The binder covered a long, mostly helical face of a DUF2383 domain-containing protein from Sphingobacteriaceae. That surface had exposed phenylalanines at both ends, with a leucine and methionine patch and a more polar stretch between them. The binder was an 84-residue minibinder that laid its first helix along this face, while its second helix reached the edge. Nothing was tested at the bench: all structures and binding effects here were computed predictions.

Target sequence: METSYQENYKKQLQRLESAVVKSQKKYIKASEQIESEEFRNLFHKYSDQRTTIINELNEAIRHLGGVSENRTEPEPGIHTSPGTKADIKKDQTVLETLRGSEQETLDVYDEVLQGSILEDFNLKTLLMSHRLTINEAYTDLDKRYFDLFKLSQPY

Starting binder: DDDDRRKIKKEELRFLRRSLRNAQDEEDWIADMLNHYFQRKKDDDDDDDDDDEEANQQIRILKRKLSKLRKEIRKVERELRALQ

Predicted starting complex, target first:
């Protein structure tokens, strides 16, 4: 029988895993929608980073005596893109969606990192490492969104 | 024409302010992480130094990230001043 705080840590790690799985799926979906080869490669890179984070969360859950909650894959239909007349506007929409997704994931990490898990040095350093990776992607997406916004103006 | 310029400036200010807040938050997280590593070394009884090398490696990585981040914060602050 696990202690009460080990059960809480496991539950919080499962929350994080769920959020990161959702983010990973959004990157894969975005890579199917994007026309830019550069962005497609970027989204695959970020998806791979999410896979690494998921594996590390699974290992941490296992050490607490739990089993990993498997990724819940939605059964998505093919998303239709907005109109095809402005490649820049379509790519802006994809970037905006991904930026929002990463903000949601960061919010979950921040909530977990403000809780009792801070008392476990190894878990804290692991989760902060994940936060650094996710925040770097968020920052990059935000910059690329702004760059495309400038290109969409009459300038 | 003036509306377009104003719109771009407004969005750039929003982007830079968001970037600054985000970078400052990250700076706090990295500093906190460094403090935790420093506390761990302080509690070490001088017996086993193998774990010290791993911690030292992480500290070097975090210090490098922090230095790079502080340079970015200064850059964003300069860009904000230039636009305001």
């Amino acid at each position: 029988m696990e202690t009460s705080y080990q059960e809480n840590y496991k539950k919080q790690l499962q929350r994080l895993e769920s959020a990161v799985v959702k983010s990973q799926k959004k990157y894969i979906k975005a890579s199917e929608q994007i026309e830019s080869e550069e962005f497609r490669n970027l989204f695959h890179k970020y998806s791979d980073q999410r896979t690494t984070i998921i594996n590390e969360l699974n290992e941490a859950i296992r050490h607490l005596g739990g089993v990993s909650e498997n990724r819940t894959e939605p059964e998505p239909g093919i998303h239709t893109s907005p109109g095809t007349k402005a490649d820049i506007k379509k790519d802006q929409t994809v970037l905006e969606t991904l930026r929002g997704s990463e903000q949601e994931t960061l919010d979950v990490y921040d909530e977990v990192l403000q809780g009792s898990i801070l008392e476990d040095f190894n878990l804290k350093t692991l989760l902060m490492s994940h936060r650094l990776t996710i925040n770097e992607a968020y920052t990059d997406l935000d910059k690329r969104y702004f760059d495309l916004f400038k290109l969409s103006q009459p300038y | 024409d003036d509306d377009d310029r104003r719109k771009i400036k407004k969005e750039e200010l929003r982007f830079l302010r968001r970037s600054l807040r985000n970078a400052q938050d990250e700076e706090d997280w990295i500093a906190d992480m460094l403090n935790h590593y420093f506390q761990r070394k302080k509690d070490d009884d001088d017996d086993d130094d193998d774990d010290d090398e791993e911690a030292n490696q992480q500290i070097r990585i975090l210090k490098r990230k922090l230095s790079k981040l502080r340079k970015e914060i200064r850059k964003v602050e300069r860009e904000l001043r230039a636009l305001q």

Each mutant was built on and compared with the baseline, meaning the best design up to that point. All replacements were in the binder.

## Mutant 1: positions 4, 12, 29 and 30

Asp4Trp, Glu12Ala, Trp29Ile and Ile30Leu together ranked lower than the starting design. Trp29 had reached target Leu113, Met128 and Arg131, whereas the shorter isoleucine traded Leu113 for Leu132. The other replacements kept their partners, but binder Asn22 lost its hydrogen bonds and binder Lys65 its salt bridge, suggesting that the binder sat differently.

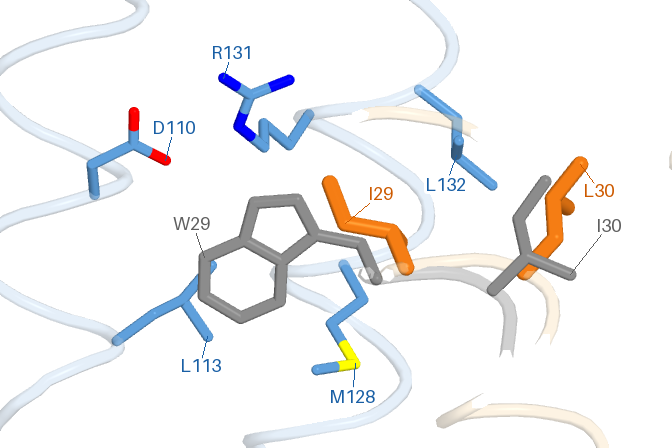
Trp29Ile and Ile30Leu near target Leu113, Met128 and Leu132, with old side chains gray, new ones orange and target residues blue. Throughout, dashed lines are the polar contacts of just the one model drawn; the discussion ignores those that don't recur across predictions.

## Mutant 2: positions 11 and 12

With Glu11Asp and Glu12Phe, predicted affinity decreased sharply. The glutamates had rested against target Phe149 and Phe146, respectively, as the methylene groups of a long charged side chain can. The mutant could not be placed reliably on the target, so its contacts offered no explanation.

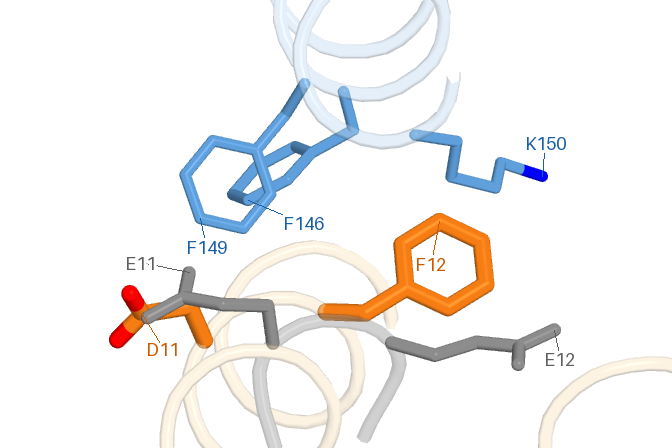
Glu11Asp and Glu12Phe beside target Phe146, Phe149 and Lys150.

## Mutant 3: positions 7, 15, 26 and 40

The combination of Lys7Leu, Phe15Arg, Glu26Gln and Arg40Ala ranked far lower. Phe15 had covered target Asp142, Lys143 and Phe146, of which arginine kept only Phe146. Neutral Gln26 exchanged a salt bridge with target Arg131 for a hydrogen bond to Asn135, and Ala40 fell short of target Phe121. Any of these losses could have contributed.

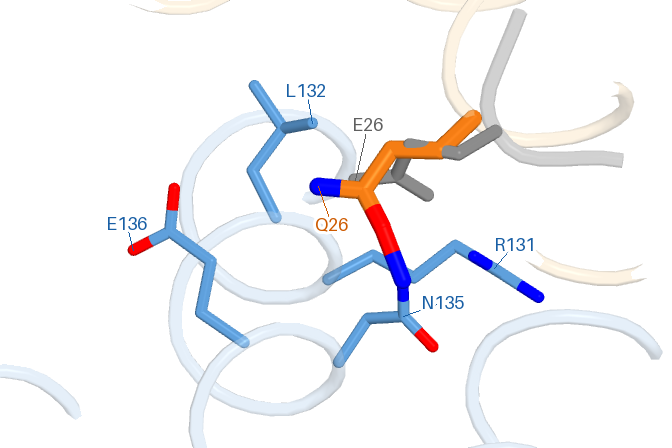
Glu26Gln among target Arg131, Leu132 and Asn135.

## Mutant 4: positions 11, 18, 37 and 40

Glu11Phe, Arg18Glu, Tyr37His and Arg40Met brought a large decrease in predicted affinity. Arg18 had formed a salt bridge with target Asp142, which a glutamate might instead repel. That remained a guess, since the modelled complex was too uncertain to interpret.

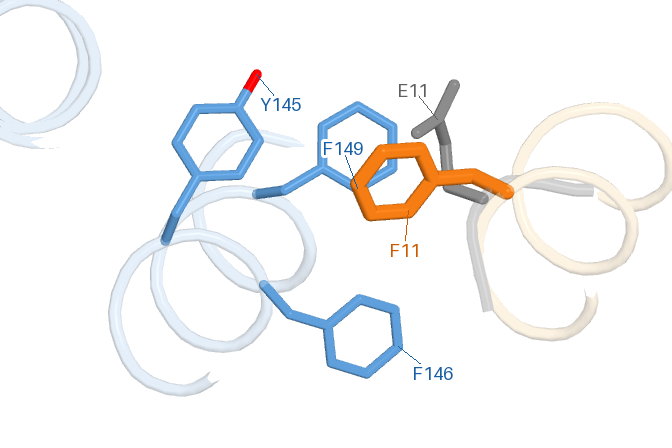
Glu11Phe with target Tyr145, Phe146 and Phe149.

## Mutant 5: positions 11, 12, 32 and 33

A design carrying Glu11Gln, Glu12Arg, Asp32Asn and Met33Ile ranked much lower. Asn32 gave up the salt bridge to target Lys124, and binder Asn22 lost its hydrogen bond to target Thr139. Positions 11, 12 and 33 kept their neighbours, so the removal of negative charge may have mattered more than packing.

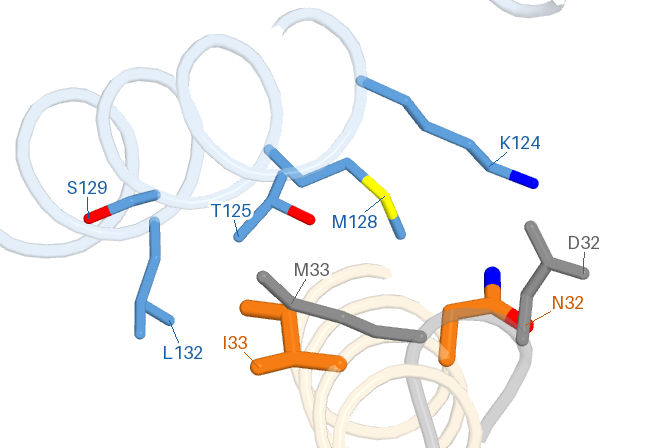
Met33Ile and Asp32Asn near target Lys124 and Met128.

## Mutant 6: positions 26 and 29

Predicted affinity decreased with Glu26Leu and Trp29Val. Leucine could not pair with the charge of target Arg131, and valine lost the tryptophan's reach to target Leu113 and Met128. Binder Asn22 also lost its hydrogen bonds. Hydrophobic character alone apparently did not make up for charge and size.

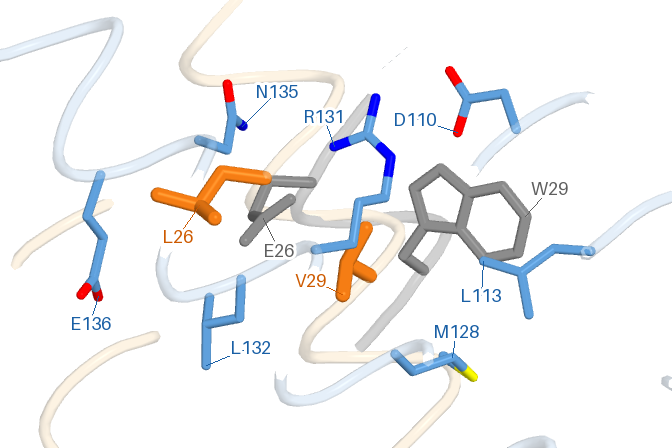
Glu26Leu and Trp29Val facing target Leu113, Met128, Arg131 and Leu132.

## Mutant 7: positions 4, 11, 12 and 40

Asp4Glu, Glu11Asp, Glu12Arg and Arg40Glu ranked far below the baseline. The original residues had touched both ends of the site, from target Pro154, Phe149 and Phe146 across to Phe121. No dependable arrangement emerged for the mutant, leaving the cause unresolved.

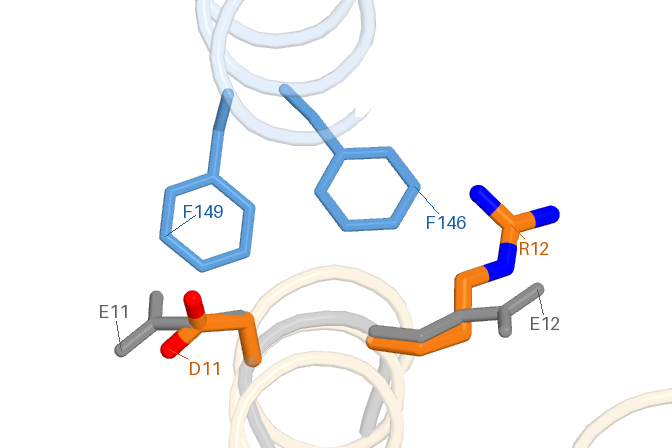
Glu12Arg and Glu11Asp, overlaid on the baseline's pose, beside target Phe146 and Phe149.

## Mutant 8: positions 33 and 36

After Met33Asn and His36Lys, predicted affinity decreased steeply. His36 had leaned on target Phe121 and hydrogen-bonded to Lys124; lysine lost these contacts and put a like charge beside Lys124, whose salt bridge with binder Asp32 disappeared. Asn33 still met target Met128, but a polar amide probably suited that greasy surface poorly.

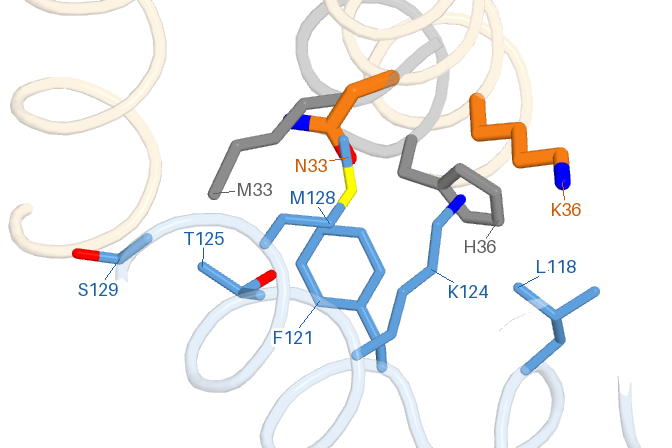
Met33Asn and His36Lys near target Phe121, Lys124 and Met128.

## Mutant 9: positions 26 and 32

Pairing Glu26Leu with Asp32Gln gave a design that ranked lower. Leu26 stayed against target Leu132 and Asn135, but the salt bridges to target Arg131 and Lys124 were gone, as were the hydrogen bonds of binder Asn22. The loss of polar pairing was a plausible cause.

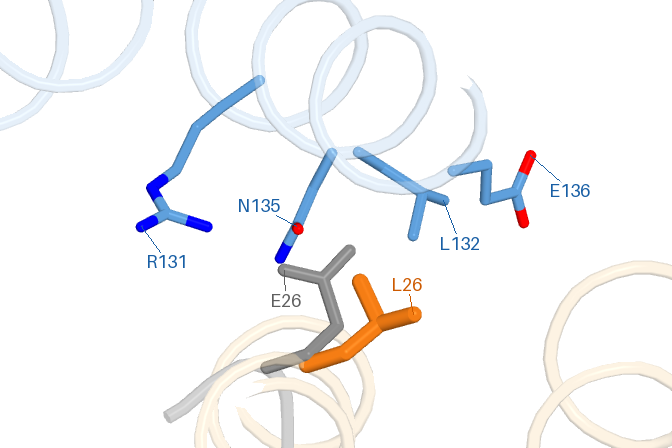
Glu26Leu beside target Arg131, Leu132 and Asn135.

## Mutant 10: positions 11 and 40

Glu11Arg and Arg40Ile decreased predicted affinity greatly. The new side chains still met target Phe149 and Phe121, respectively, and only the packing of binder Arg18 against target Asp142 was lost. So modest a change in contacts did not explain the size of the drop.

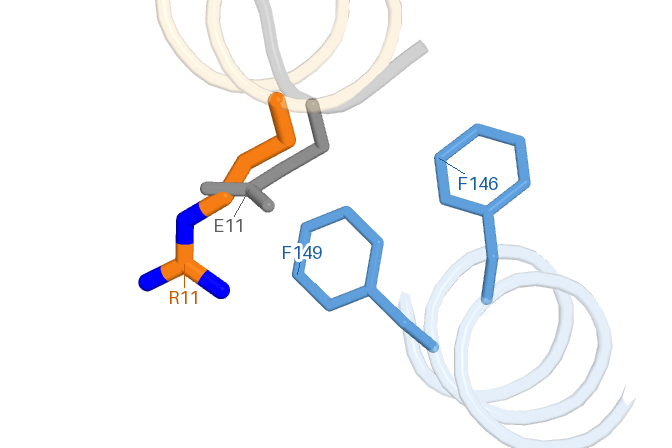
Glu11Arg next to target Phe146 and Phe149.

## Mutant 11: positions 22 and 37

The mutant with Asn22Gln and Tyr37Leu ranked lower. Glutamine stayed against target Tyr138 but lost the hydrogen bonds to Asn135 and Thr139, perhaps because its extra methylene misplaced the amide. Leu37 only grazed target Phe121 and Thr125, where the tyrosine ring had rested, and binder Asp32 lost its salt bridge.

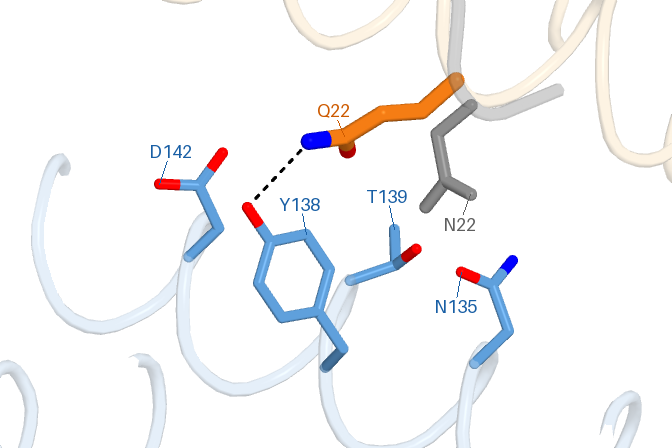
Asn22Gln among target Asn135, Tyr138 and Thr139.

## Mutant 12: positions 11, 12, 18 and 33

With Glu11Gln, Glu12Val, Arg18His and Met33Leu, the design ranked far lower. His18 hydrogen-bonded to target Tyr138 in place of the arginine's salt bridge to Asp142. The other positions kept their partners, and Leu33 added target Thr125, leaving the lost bridge and the missing glutamate charges as possible causes.

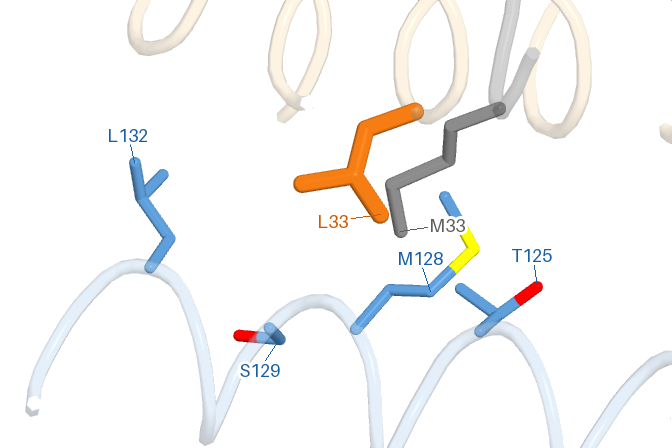
Met33Leu near target Thr125, Met128 and Leu132.

## Mutant 13: positions 11, 12, 18 and 62

Glu11Asp, Glu12Arg, Arg18Phe and Leu62Met produced a steep decrease in predicted affinity. Phenylalanine could not reproduce the charge pairing of Arg18 with target Asp142, while Leu62, on the binder's second helix, had only brushed target Leu132. The mutant's placement was too doubtful to show new contacts.

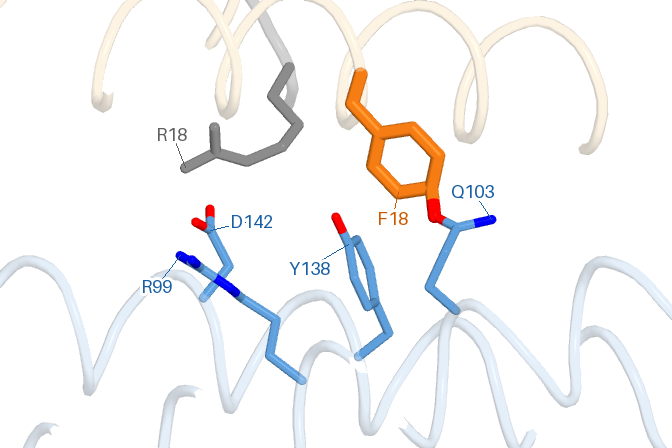
Arg18Phe with target Arg99, Tyr138 and Asp142.

## Mutant 14: positions 15 and 29

Phe15Tyr and Trp29Phe ranked higher, and both were carried into a new baseline. Tyr15 preserved the ring's contacts with target Asp142, Lys143 and Phe146. Phe29 retained target Leu113, Met128 and Arg131 and added Leu132, although binder Glu26 left Leu132 and binder Asp32 lost its salt bridge. The smaller ring may have fitted this patch more snugly, but neither replacement was tried alone.

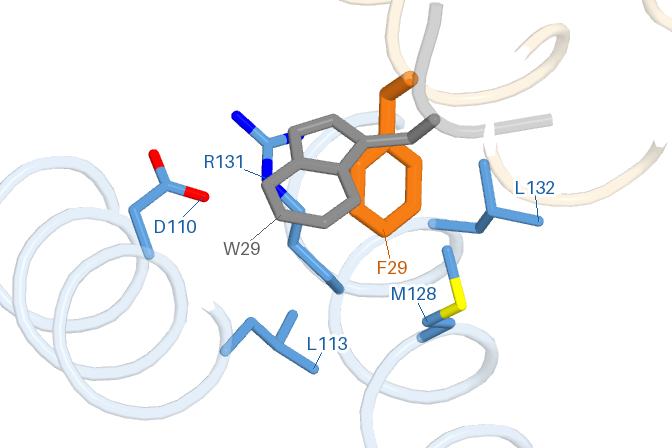
Trp29Phe against target Leu113, Met128, Arg131 and Leu132.

## Mutant 15: positions 12 and 36

Adding Glu12Asp and His36Arg to the new baseline decreased predicted affinity. Asp12 still touched target Phe146. Arg36 lost the histidine's contact with target Phe121 and its hydrogen bond, which in this baseline went to Thr125. Like the earlier lysine, it brought positive charge near target Lys124, a likely source of repulsion.

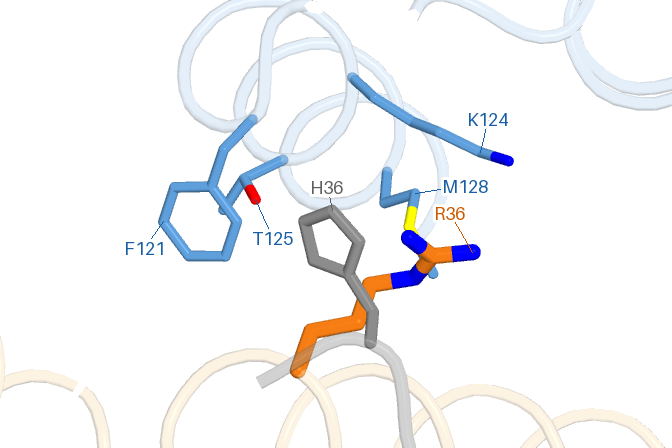
His36Arg beside target Phe121, Lys124 and Thr125.

## Mutant 16: positions 15 and 29

Tyr15Gln with Phe29Ala ranked far lower. Where the rings had covered broad patches, Gln15 merely skimmed target Asp142, Lys143 and Phe146, and Ala29 hardly reached target Met128. Binder Asn22 also lost its hydrogen bonds, consistent with the rings helping to seat the helix between them.

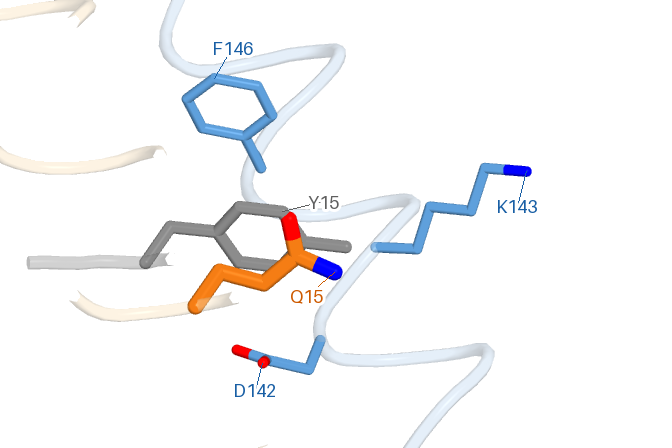
Tyr15Gln facing target Asp142, Lys143 and Phe146.

## Mutant 17: positions 29 and 65

When Phe29Leu and Lys65Tyr were introduced, predicted affinity decreased. Of the phenylalanine's partners, Leu29 kept only target Met128, missing Leu113 as the other aliphatic residues here had. Tyr65 touched target Leu132 but gave up the salt bridge to Glu136, so either replacement could have been responsible.

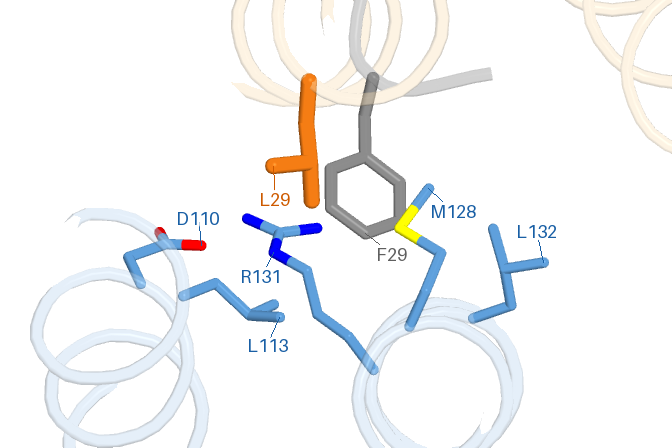
Phe29Leu near target Leu113, Met128, Arg131 and Leu132.

## Mutant 18: positions 8, 32, 33 and 36

With Ile8Leu, Asp32Glu, Met33Phe and His36Val, predicted affinity increased, and all four joined the baseline. Met33 had touched target Met128 and Leu132, and phenylalanine extended that footprint to Thr125 and Ser129. Val36 lost the histidine's hydrogen bond but kept target Phe121 and Lys124 and added Met128. Position 8 shifted from target Gln153 to Phe149, while Glu32 made only glancing contact. Fuller nonpolar coverage probably helped, though no single replacement could be credited.

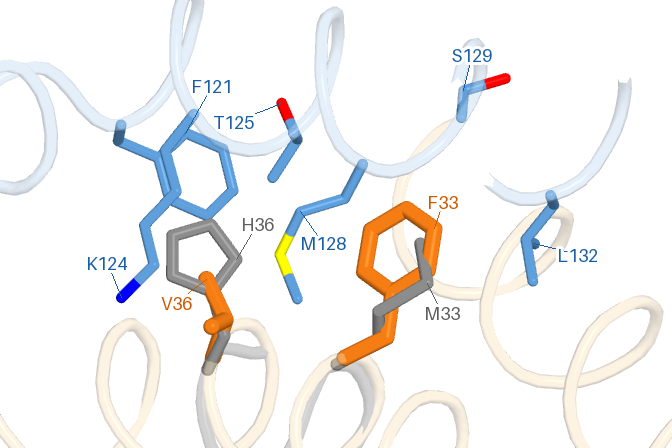
His36Val and Met33Phe along target Phe121, Thr125, Met128 and Leu132.

## Mutant 19: positions 37 and 40

Tyr37Glu and Arg40Tyr ranked much lower than that baseline. Glu37 lost target Thr125 and scarcely reached Phe121, whereas Tyr40 stayed against Phe121 and gained a hydrogen bond to its backbone. Losing the ring at 37 seemed the likelier cause, although the shift toward negative charge might also have counted.

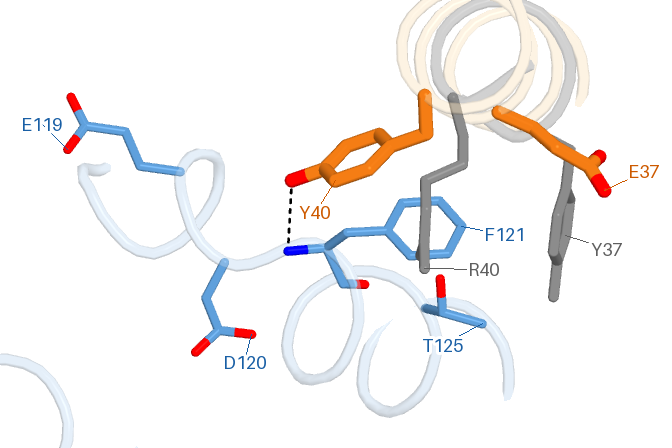
Arg40Tyr and Tyr37Glu near target Glu119, Asp120, Phe121 and Thr125.

## The final design and what the predictions favored

Mutant 18 was the best design overall, ranking higher than the start with a confidently predicted interface. It carried Ile8Leu, Phe15Tyr, Trp29Phe, Asp32Glu, Met33Phe and His36Val.

Final binder: DDDDRRKLKKEELRYLRRSLRNAQDEEDFIAEFLNVYFQRKKDDDDDDDDDDEEANQQIRILKRKLSKLRKEIRKVERELRALQ

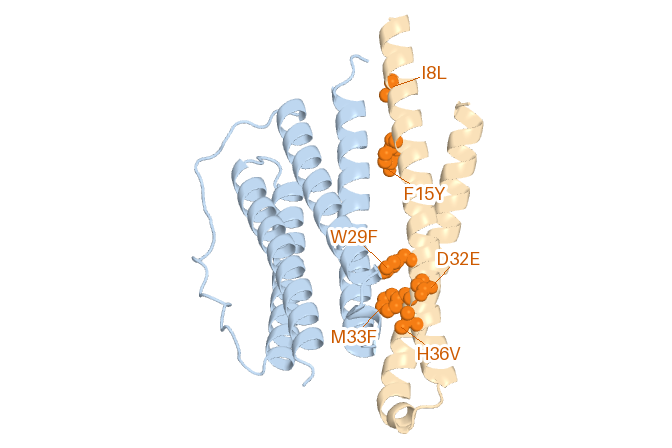
The final complex, with the target pale blue, the binder pale orange and side chains that differ from the start as orange spheres.

Because replacements always came in groups, the preferences of single positions were inferences. The predictions favored a row of aromatic rings along the binder's first helix: Tyr15 over target Asp142, Lys143 and Phe146, Phe29 and Phe33 on the patch around target Met128 and Leu132, and Tyr37 against target Phe121. Nonpolar Leu8, Ile30 and Val36 filled in around them.

They also favored keeping the salt bridges from binder Arg18, Glu26 and Lys65 to target Asp142, Arg131 and Glu136, respectively. Every mutant that altered binder Glu11 or Arg40 ranked far lower, and none that altered Glu12 ranked higher, so these long charged residues beside the target's phenylalanines looked worth keeping, even though the contacts did not show why. The choices to avoid, by these predictions, were nonaromatic residues at binder positions 15, 29 and 37, a small polar residue at 33, and a positive charge at 36 next to target Lys124.